The target was a phage head-tail adapter protein from Bacilli.

Target sequence: MSNYDHEVTLLGQTIVSDNLGNQTPVDSKNTILCEKLPVSRAEFYTAGANGMKPTLILKVHGFEYDNEAELLFDGVRYNIIKTYSPDFEEIELTCQVAMGRAGGSDEDKTG

Starting minibinder sequence: SEELRIARKKIAFDLFWRLLKIYKARGEIRKMEEIIRIYKMINKAIDEGDYEEYERLIEKLVEKLREVQ

Co-folded model of the target and the binder:
């Protein structure tokens, strides 16, 4: 509890239907408490060999994680590339900075 | 204000988690579902800065915790 001194926003999608029955995905956000964990040299080396360089590891309560693929932490967007659940109550999210918004920068404003 | 938001979320989670464990141990699934909804409403109230709603919902959790003693 005392180690959960940060917030993270998990980014997911919810499917909504319009008045015509069309289904569209709508981004959803859930801001929760987390603990920022250090990234070990071993973790950095291993991920770099696979072309993925983790820059963030966050511990969150397992009940609050629903398999989201992305998150915002300190205003920066990350991909969640690995999860590790050491017990039922906590899950560690290993994250890599999202390499830009080229695919997301043209996303429509909802409306 | 960030410190205060985090403190409120810590209070909310602590109350919620204590209740959840009790209801789970007793097999009271409907009550678990109810406090999950309340916790989500608290989290939203904090994010929106609706601290009157926050306090109201926290009181609900406190009252429920007293009921299970």
């Amino acid at each position: 509890m005392s180690n959960y001194d940060h917030e993270v926003t998990l980014l997911g999608q919810t499917i909504v239907s319009d008045n015509l029955g069309n289904q569209t995905p709508v981004d959803s956000k859930n801001t929760i408490l987390c603990e920022k964990l250090p990234v070990s040299r071993a973790e950095f080396y291993t991920a770099g060999a696979n072309g993925m360089k983790p820059t963030l590891i966050l511990k969150v309560h397992g009940f609050e994680y629903d398999n989201e693929a992305e998150l915002l932490f300190d205003g920066v967007r990350y991909n969640i590339i690995k999860t590790y659940s050491p017990d039922f109550e906590e899950i560690e999210l290993t994250c890599q900075v999202a390499m830009g918004r080229a695919g997301g920068s043209d996303e429509d404003k909802t409306g | 204000s960030e410190e205060l938001r985090i403190a409120r979320k810590k209070i909310a989670f602590d109350l919620f988690w204590r209740l959840l464990k009790i209801y789970k141990a007793r097999g009271e699934i409907r009550k678990m579902e109810e406090i999950i909804r309340i916790y989500k409403m608290i989290n939203k109230a904090i994010d929106e800065g609706d601290y009157e709603e926050y306090e109201r919902l926290i009181e609900k959790l406190v009252e429920k915790l007293r009921e299970v003693q």

All structures and binding effects described here were predicted by computation, not measured in a laboratory.

In the first round, tyrosine in place of the binder's Phe16 was predicted to weaken binding. The phenylalanine, on helix 1, had rested against the target's Phe63. An added hydroxyl may have been hard to accommodate at this nonpolar contact, but the variant could not be placed reliably on the target, so the cause was uncertain. The starting design remained the current lead.

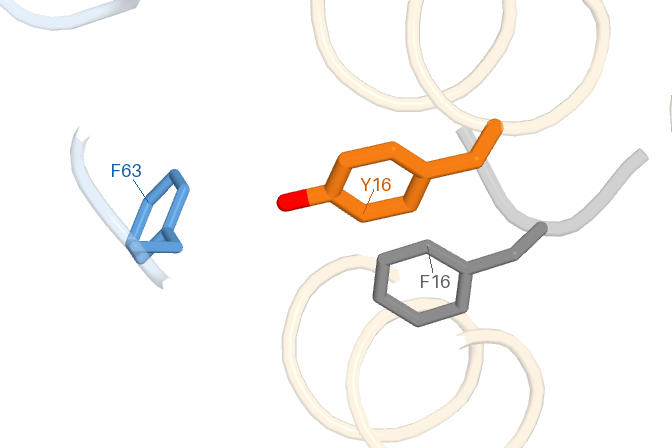
Tyrosine in place of Phe16 near the target's Phe63, with the old side chain gray, the new one orange and the target residue blue. Here and below, any dashes link polar atoms that lie close in one sampled model; the discussion ignores those that don't recur across predictions.

Round two combined glutamine in place of Phe13 with arginine in place of Tyr39, and predicted affinity decreased. Phe13 had touched the target's Met1, His61 and Phe63, while Tyr39, on helix 2, had lain against Phe63 and hydrogen-bonded to Glu64. Trading aromatic rings for flexible polar chains plausibly cost packing, though there was no dependable model of the complex to separate the effects.

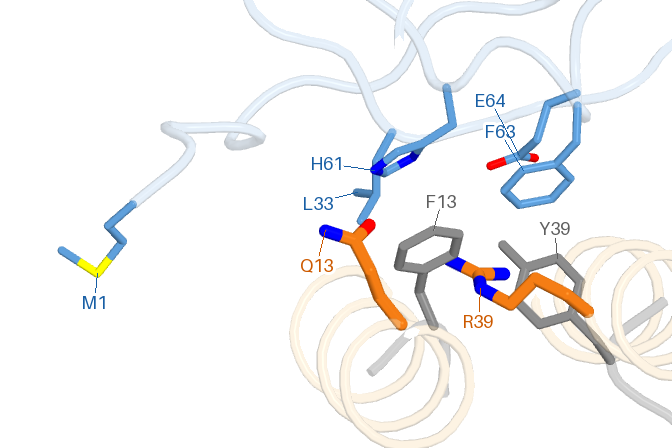
Glutamine in place of Phe13 and arginine in place of Tyr39, with the target's Met1, Leu33, His61, Phe63 and Glu64.

Alanine in place of Lys24, in round three, left predicted affinity essentially unchanged. Neither side chain kept up a contact with the target from this site on helix 1, so there was apparently little to lose by shortening it. The change was not kept.

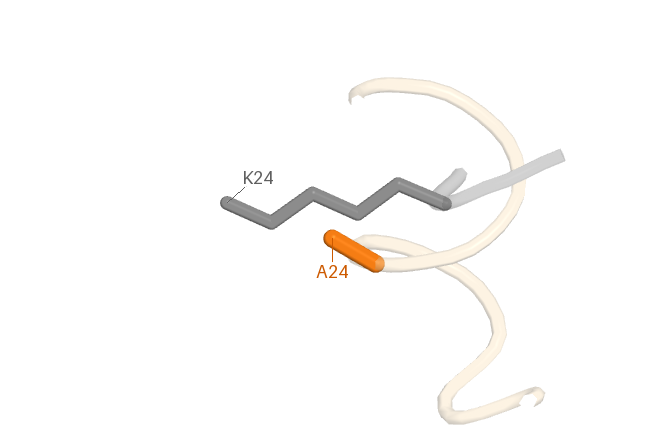
Alanine in place of Lys24, with no target residue near enough to be drawn.

In round four, valine in place of Phe13 outperformed the starting design in silico. Where the ring had reached the target's Met1, His61 and Phe63, valine touched only His61, and the binder's Trp17, a helical turn away, now met His61 too. A compact nonpolar residue may have let the helix settle more comfortably, despite its shorter reach. This variant became the current lead.

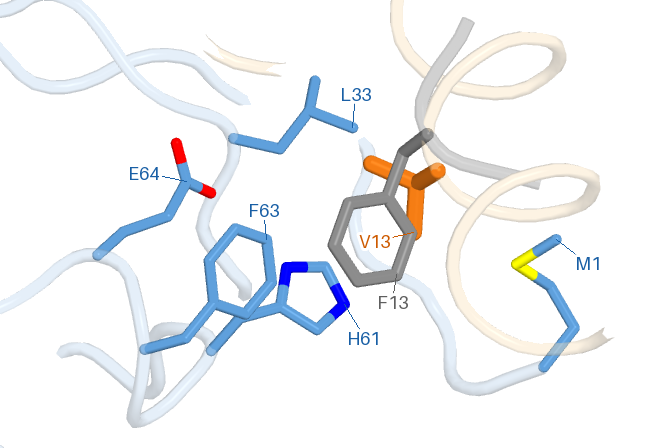
Valine in place of Phe13, among the target's Met1, Leu33, His61, Phe63 and Glu64.

Round five, with arginine in place of Lys9 and aspartate in place of Glu59, scored about level with the current lead. Arginine preserved the lysine's salt bridge to the target's Glu7, its hydrogen bond to the Thr31 backbone and its contact with Leu33. Position 59, on helix 3, stayed out of the interface. Nearby packing shifted and the binder's Asn43 lost its hydrogen bonds to the target, with no net benefit, and neither change was retained.

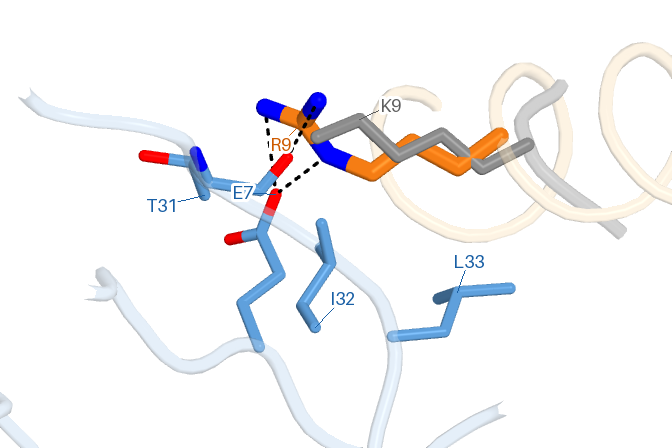
Arginine in place of Lys9, beside the target's Glu7, Thr31, Ile32 and Leu33.

Glutamine in place of Ile6 and arginine in place of Lys10 brought a large predicted loss in round six. On helix 1, Ile6 had packed against the target's Glu7 and Leu33, and Lys10 had formed a salt bridge with Asp5. The pair kept the positive charge but put a polar amide where hydrocarbon had met Leu33. That may have been costly, although the variant's binding geometry was too uncertain to tell.

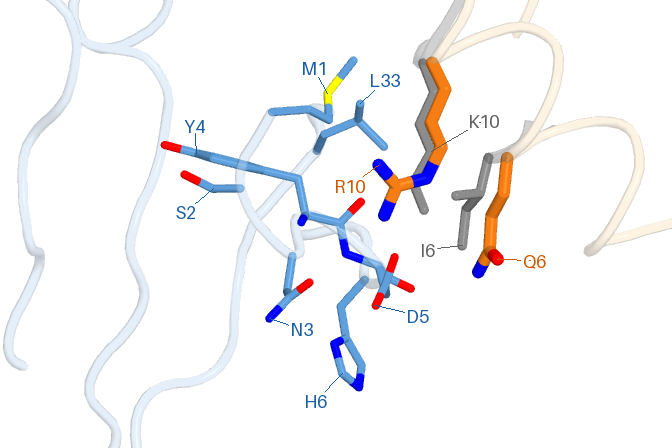
Glutamine in place of Ile6 and arginine in place of Lys10, overlaid on the earlier design's pose near the target's Met1, Tyr4, Asp5 and Leu33.

Round seven paired tyrosine in place of Ile6 with arginine in place of Lys9, and scored far below the current lead. Tyrosine lay against the target's Tyr4, Asp5 and Leu33 and hydrogen-bonded to the Tyr4 backbone, while arginine maintained the lysine's interactions. The binder's Lys10, however, lost its salt bridge to Asp5. Since Arg9 had been tolerated earlier, crowding by the ring was a reasonable suspicion, but tyrosine was never tested alone.

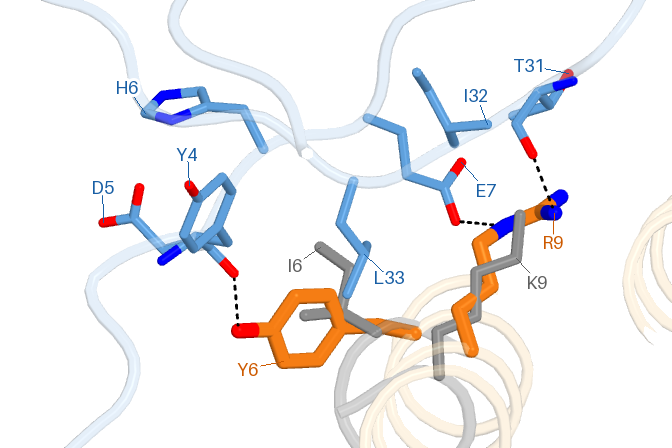
Tyrosine in place of Ile6 and arginine in place of Lys9, with the target's Tyr4, Asp5, Glu7, Thr31 and Leu33.

In round eight, arginine in place of Lys10 and leucine in place of Phe16 made little difference to predicted affinity. Arginine exchanged the salt bridge with the target's Asp5 for a hydrogen bond to the Tyr4 backbone. Leucine still met the target's Phe63, now joined by the binder's Val13, suggesting that this contact did not require an aromatic partner. The current lead stood.

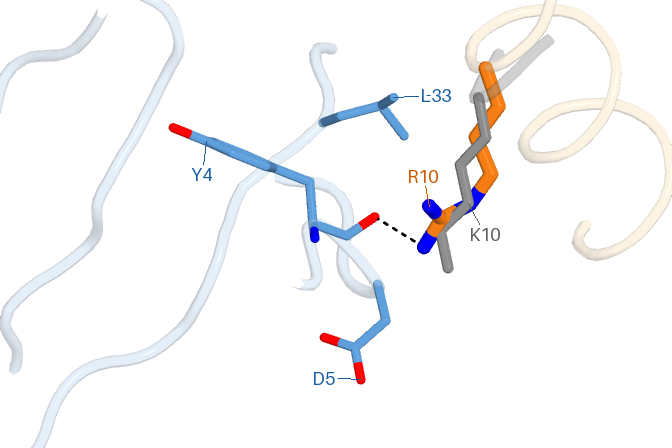
Arginine in place of Lys10, near the target's Tyr4, Asp5 and Leu33.

Asparagine in place of Lys9, together with glutamine in place of Lys24, underperformed in silico in round nine. Short and uncharged, asparagine kept none of the lysine's links to the target's Glu7, Thr31 and Leu33. The binder adopted a different pose, in which position 24 left the target's Phe88, its neighbour in the current lead, and hydrogen-bonded to the backbone of Arg77 and Ala98. The new arrangement apparently did not repay what was lost.

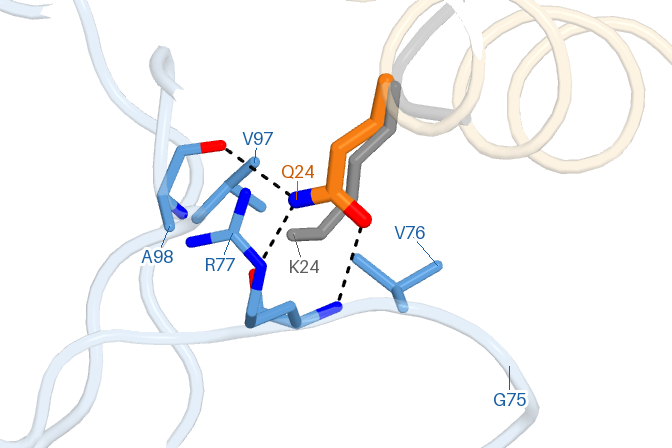
Glutamine in place of Lys24, with the old binder overlaid on the new pose near the target's Val76, Arg77, Val97 and Ala98.

Round ten introduced arginine in place of both Lys9 and Val13, and predicted affinity decreased sharply. Arg9 preserved the lysine's interactions, and Arg13 touched the target's Leu33 and hydrogen-bonded to His61. Elsewhere, the binder's Ile6, Trp17 and Tyr39 lost their packing against the target's Leu33, Phe88 and Phe63, respectively. A long charged chain in the middle of the interface may have disturbed the fit around it.

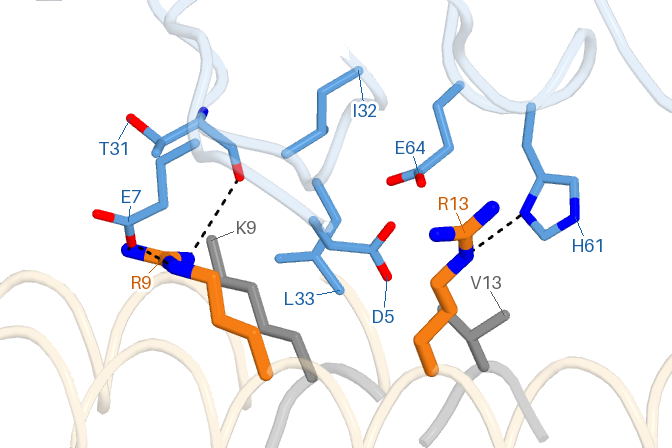
Arginine in place of both Lys9 and Val13, with the target's Glu7, Thr31, Leu33, His61 and Glu64.

Tyrosine in place of Lys9 and methionine in place of Asp14 were predicted to weaken binding greatly in round eleven. Asp14, on helix 1, had touched the target's Met1, and Lys9 had supplied a positive partner for Glu7, which tyrosine could not do. No trustworthy pose emerged, leaving each change's share unresolved.

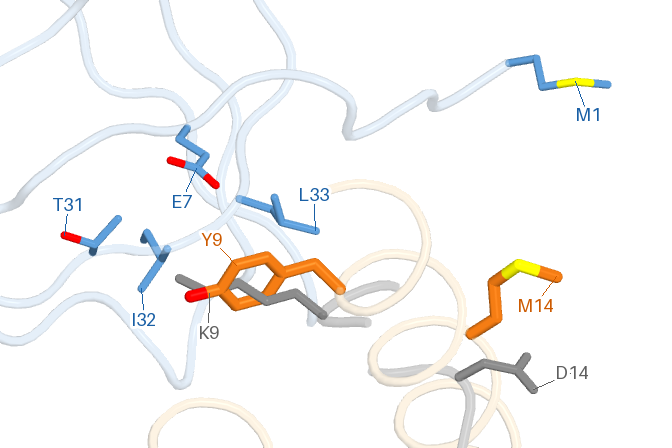
Tyrosine in place of Lys9 and methionine in place of Asp14, with the target's Met1, Glu7, Thr31, Ile32 and Leu33.

In round twelve, isoleucine in place of Asp47 scored far below the current lead. This helix 2 aspartate had sat near the target's Glu7, so removing its negative charge might have been expected to relieve repulsion. Instead, the variant could not be positioned with any certainty. The contacts did not explain the result.

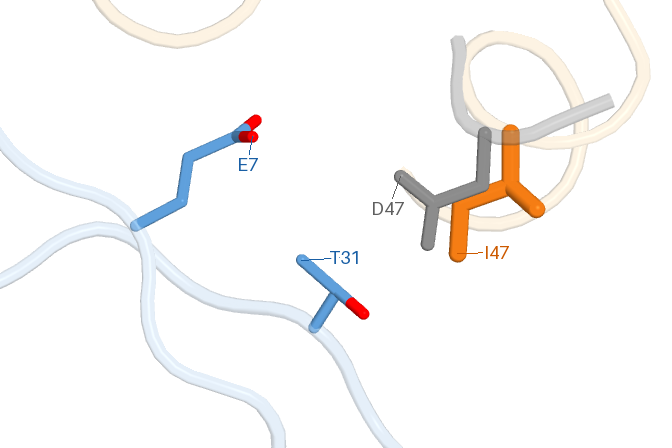
Isoleucine in place of Asp47, near the target's Glu7 and Thr31.

Glycine in place of Asn43 produced a large predicted loss in round thirteen. From helix 2, the asparagine had hydrogen-bonded to the target's Asn30 and the backbone of Thr31. Glycine made no lasting contact, and the binder's Trp17 also parted from the target's His61. The missing amide probably mattered, and glycine's flexibility may also have destabilized the helix.

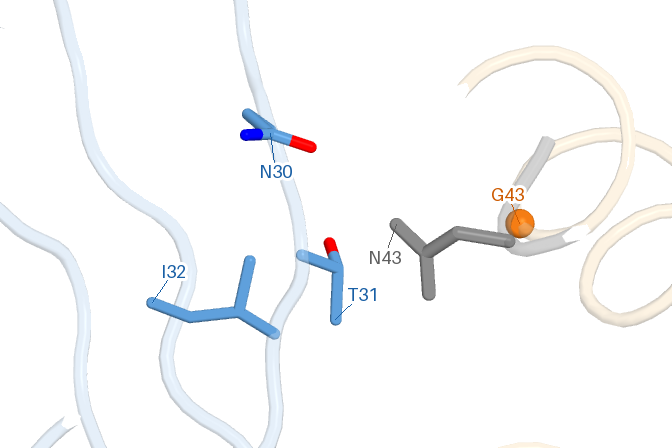
Glycine in place of Asn43, beside the target's Asn30, Thr31 and Ile32.

With phenylalanine in place of Lys9, round fourteen underperformed by a wide margin in silico. No reliable complex was obtained. A phenyl ring could in principle cover the target's Leu33, but could neither pair with Glu7 nor donate a hydrogen bond to the Thr31 backbone. This single change supported the inference that position 9 needed a positively charged donor.

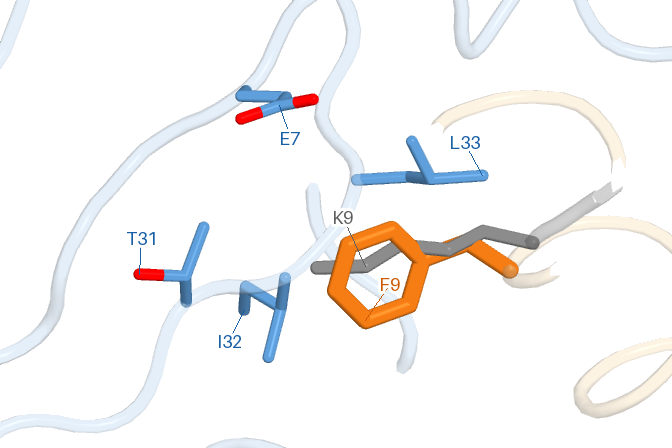
Phenylalanine in place of Lys9, with the target's Glu7, Thr31, Ile32 and Leu33.

Round fifteen put lysine in place of Glu2 and leucine in place of Trp17, and predicted affinity increased. Lys2 made no persistent contact, but the change removed a negative charge from near the target's Glu7. Trp17 had spread across the target's His61, Phe63, Phe88 and Glu89, whereas leucine met only Phe63. The binder's Val13 also reached the target's Met1, while Lys10 lost packing against Asp5 but kept the salt bridge. Reduced repulsion, an easier fit or both could have accounted for the predicted gain. Both helix 1 changes joined Val13 in the current lead.

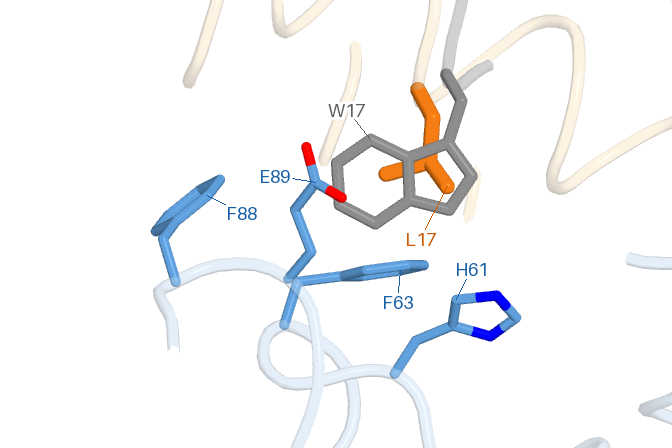
Leucine in place of Trp17, with the target's His61, Phe63, Phe88 and Glu89.

Tryptophan in place of Val13 and lysine in place of Asn43 scored below that design in round sixteen. Tryptophan hydrogen-bonded to the target's His61 and touched Phe63, and Lys43 traded the hydrogen bonds to Asn30 and Thr31 for a salt bridge with Glu64. The binder's Lys21 also paired with the target's Glu89, but Leu17 and Tyr39 both came away from Phe63. The added interactions seemed a poor exchange for those displaced.

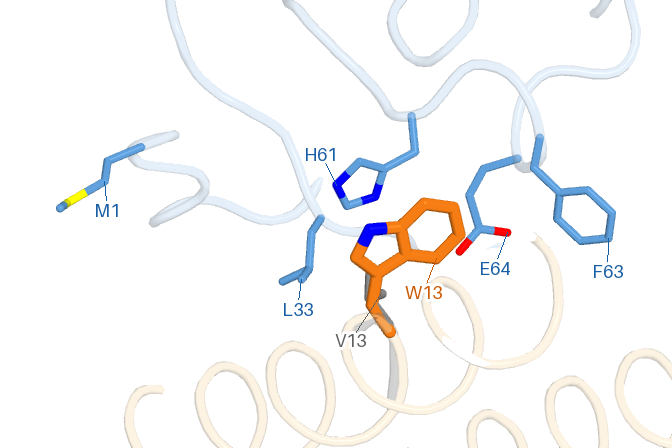
Tryptophan in place of Val13, among the target's Met1, Leu33, His61, Phe63 and Glu64.

In round seventeen, tryptophan in place of Val13 and lysine in place of Leu17 decreased predicted affinity steeply. Tryptophan again hydrogen-bonded to the target's His61, while Lys17 gave up Phe63 and only grazed Glu89. The binder's Leu20 came into contact with Phe63, but Tyr39 lost it, as it had whenever arginine or tryptophan occupied position 13. Bulk at 13 and charge at 17 may both have contributed.

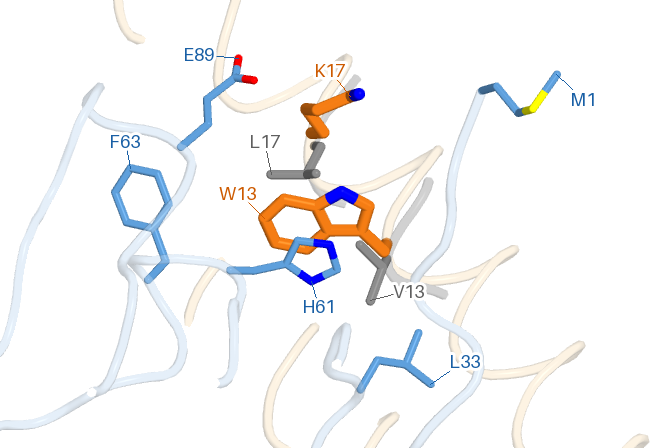
Tryptophan in place of Val13 and lysine in place of Leu17, with the target's Met1, Leu33, His61, Phe63 and Glu89.

Asparagine in place of Arg5 and isoleucine in place of Lys24 roughly matched the current lead in silico in round eighteen. The salt bridge from Arg5, on helix 1, to the target's Glu7 disappeared, as did a glancing contact between Lys24 and Phe88, while the binder's Ile6 gained contact with the target's Asp5. Arg5 thus appeared more dispensable than Lys9, although they shared a partner. Neither change was carried forward.

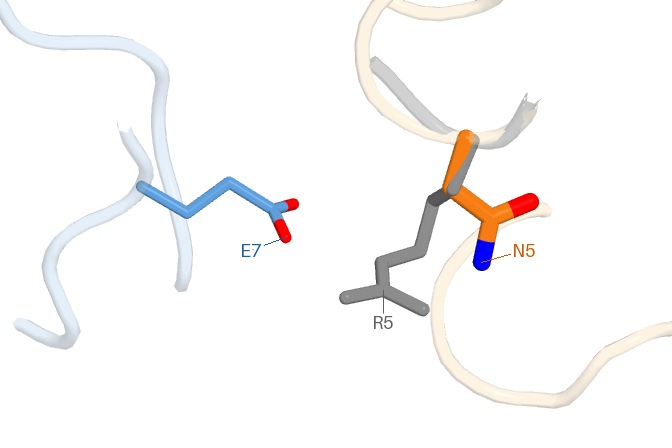
Asparagine in place of Arg5, near the target's Glu7.

Round nineteen, glutamine in place of Lys31, had no appreciable effect on predicted affinity. This helix 2 position did not engage the target with either side chain, which was consistent with its indifference to losing a charge. The lysine was kept.

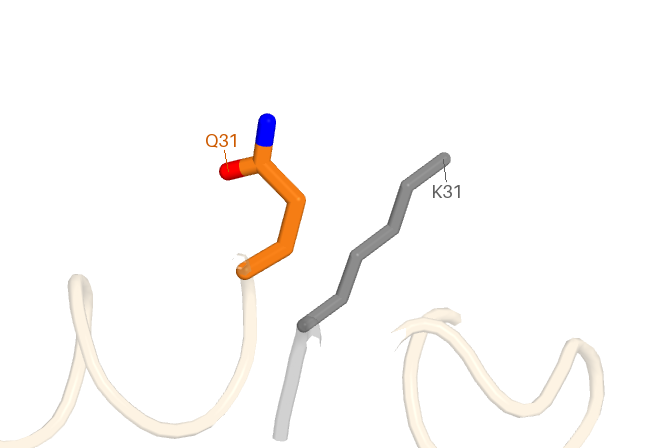
Glutamine in place of Lys31, with no target residue close enough to be shown.

The best design overall was that of round fifteen, which carried lysine in place of Glu2, valine in place of Phe13 and leucine in place of Trp17. It scored far above the starting design in silico, and its interface was modelled with confidence.

Final minibinder sequence: SKELRIARKKIAVDLFLRLLKIYKARGEIRKMEEIIRIYKMINKAIDEGDYEEYERLIEKLVEKLREVQ

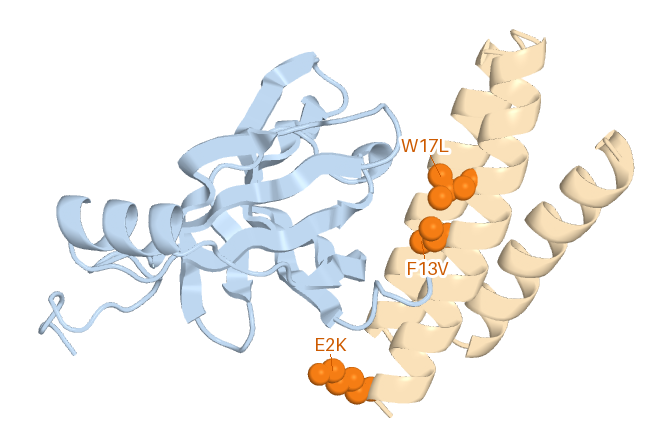
The whole final complex, with the target pale blue, the binder pale orange and the side chains that differ from the start as orange spheres.

Taken together, the predictions favored a binder that joined polar anchors to modestly sized nonpolar side chains. Position 9 called for lysine or arginine, able to pair with the target's Glu7, hydrogen-bond to the Thr31 backbone and lie along Leu33. Around it, the preferred design had Asn43 bonding to the target's Asn30 and Thr31, Ile6 covering Leu33, and Lys10 pairing with Asp5. Facing the target's His61, valine was the best residue tried at position 13. The target's Phe63 was best served by phenylalanine or perhaps leucine at 16, leucine at 17, and Tyr39, which also hydrogen-bonded to Glu64. The advantage of Leu17 was seen only together with that of Lys2.

The predictions disfavored uncharged residues at position 9, tyrosine at 16, glycine at 43 and, for unexplained reasons, isoleucine in place of Asp47. Evidence from paired changes also argued against glutamine or tyrosine at 6, bulky or polar residues at 13, and positive charge at 17, 39 or 43. Positions 5, 24, 31 and 59 appeared more forgiving. New hydrogen bonds and salt bridges brought no predicted gain when they came at the expense of the existing anchors or the packing around the target's Phe63.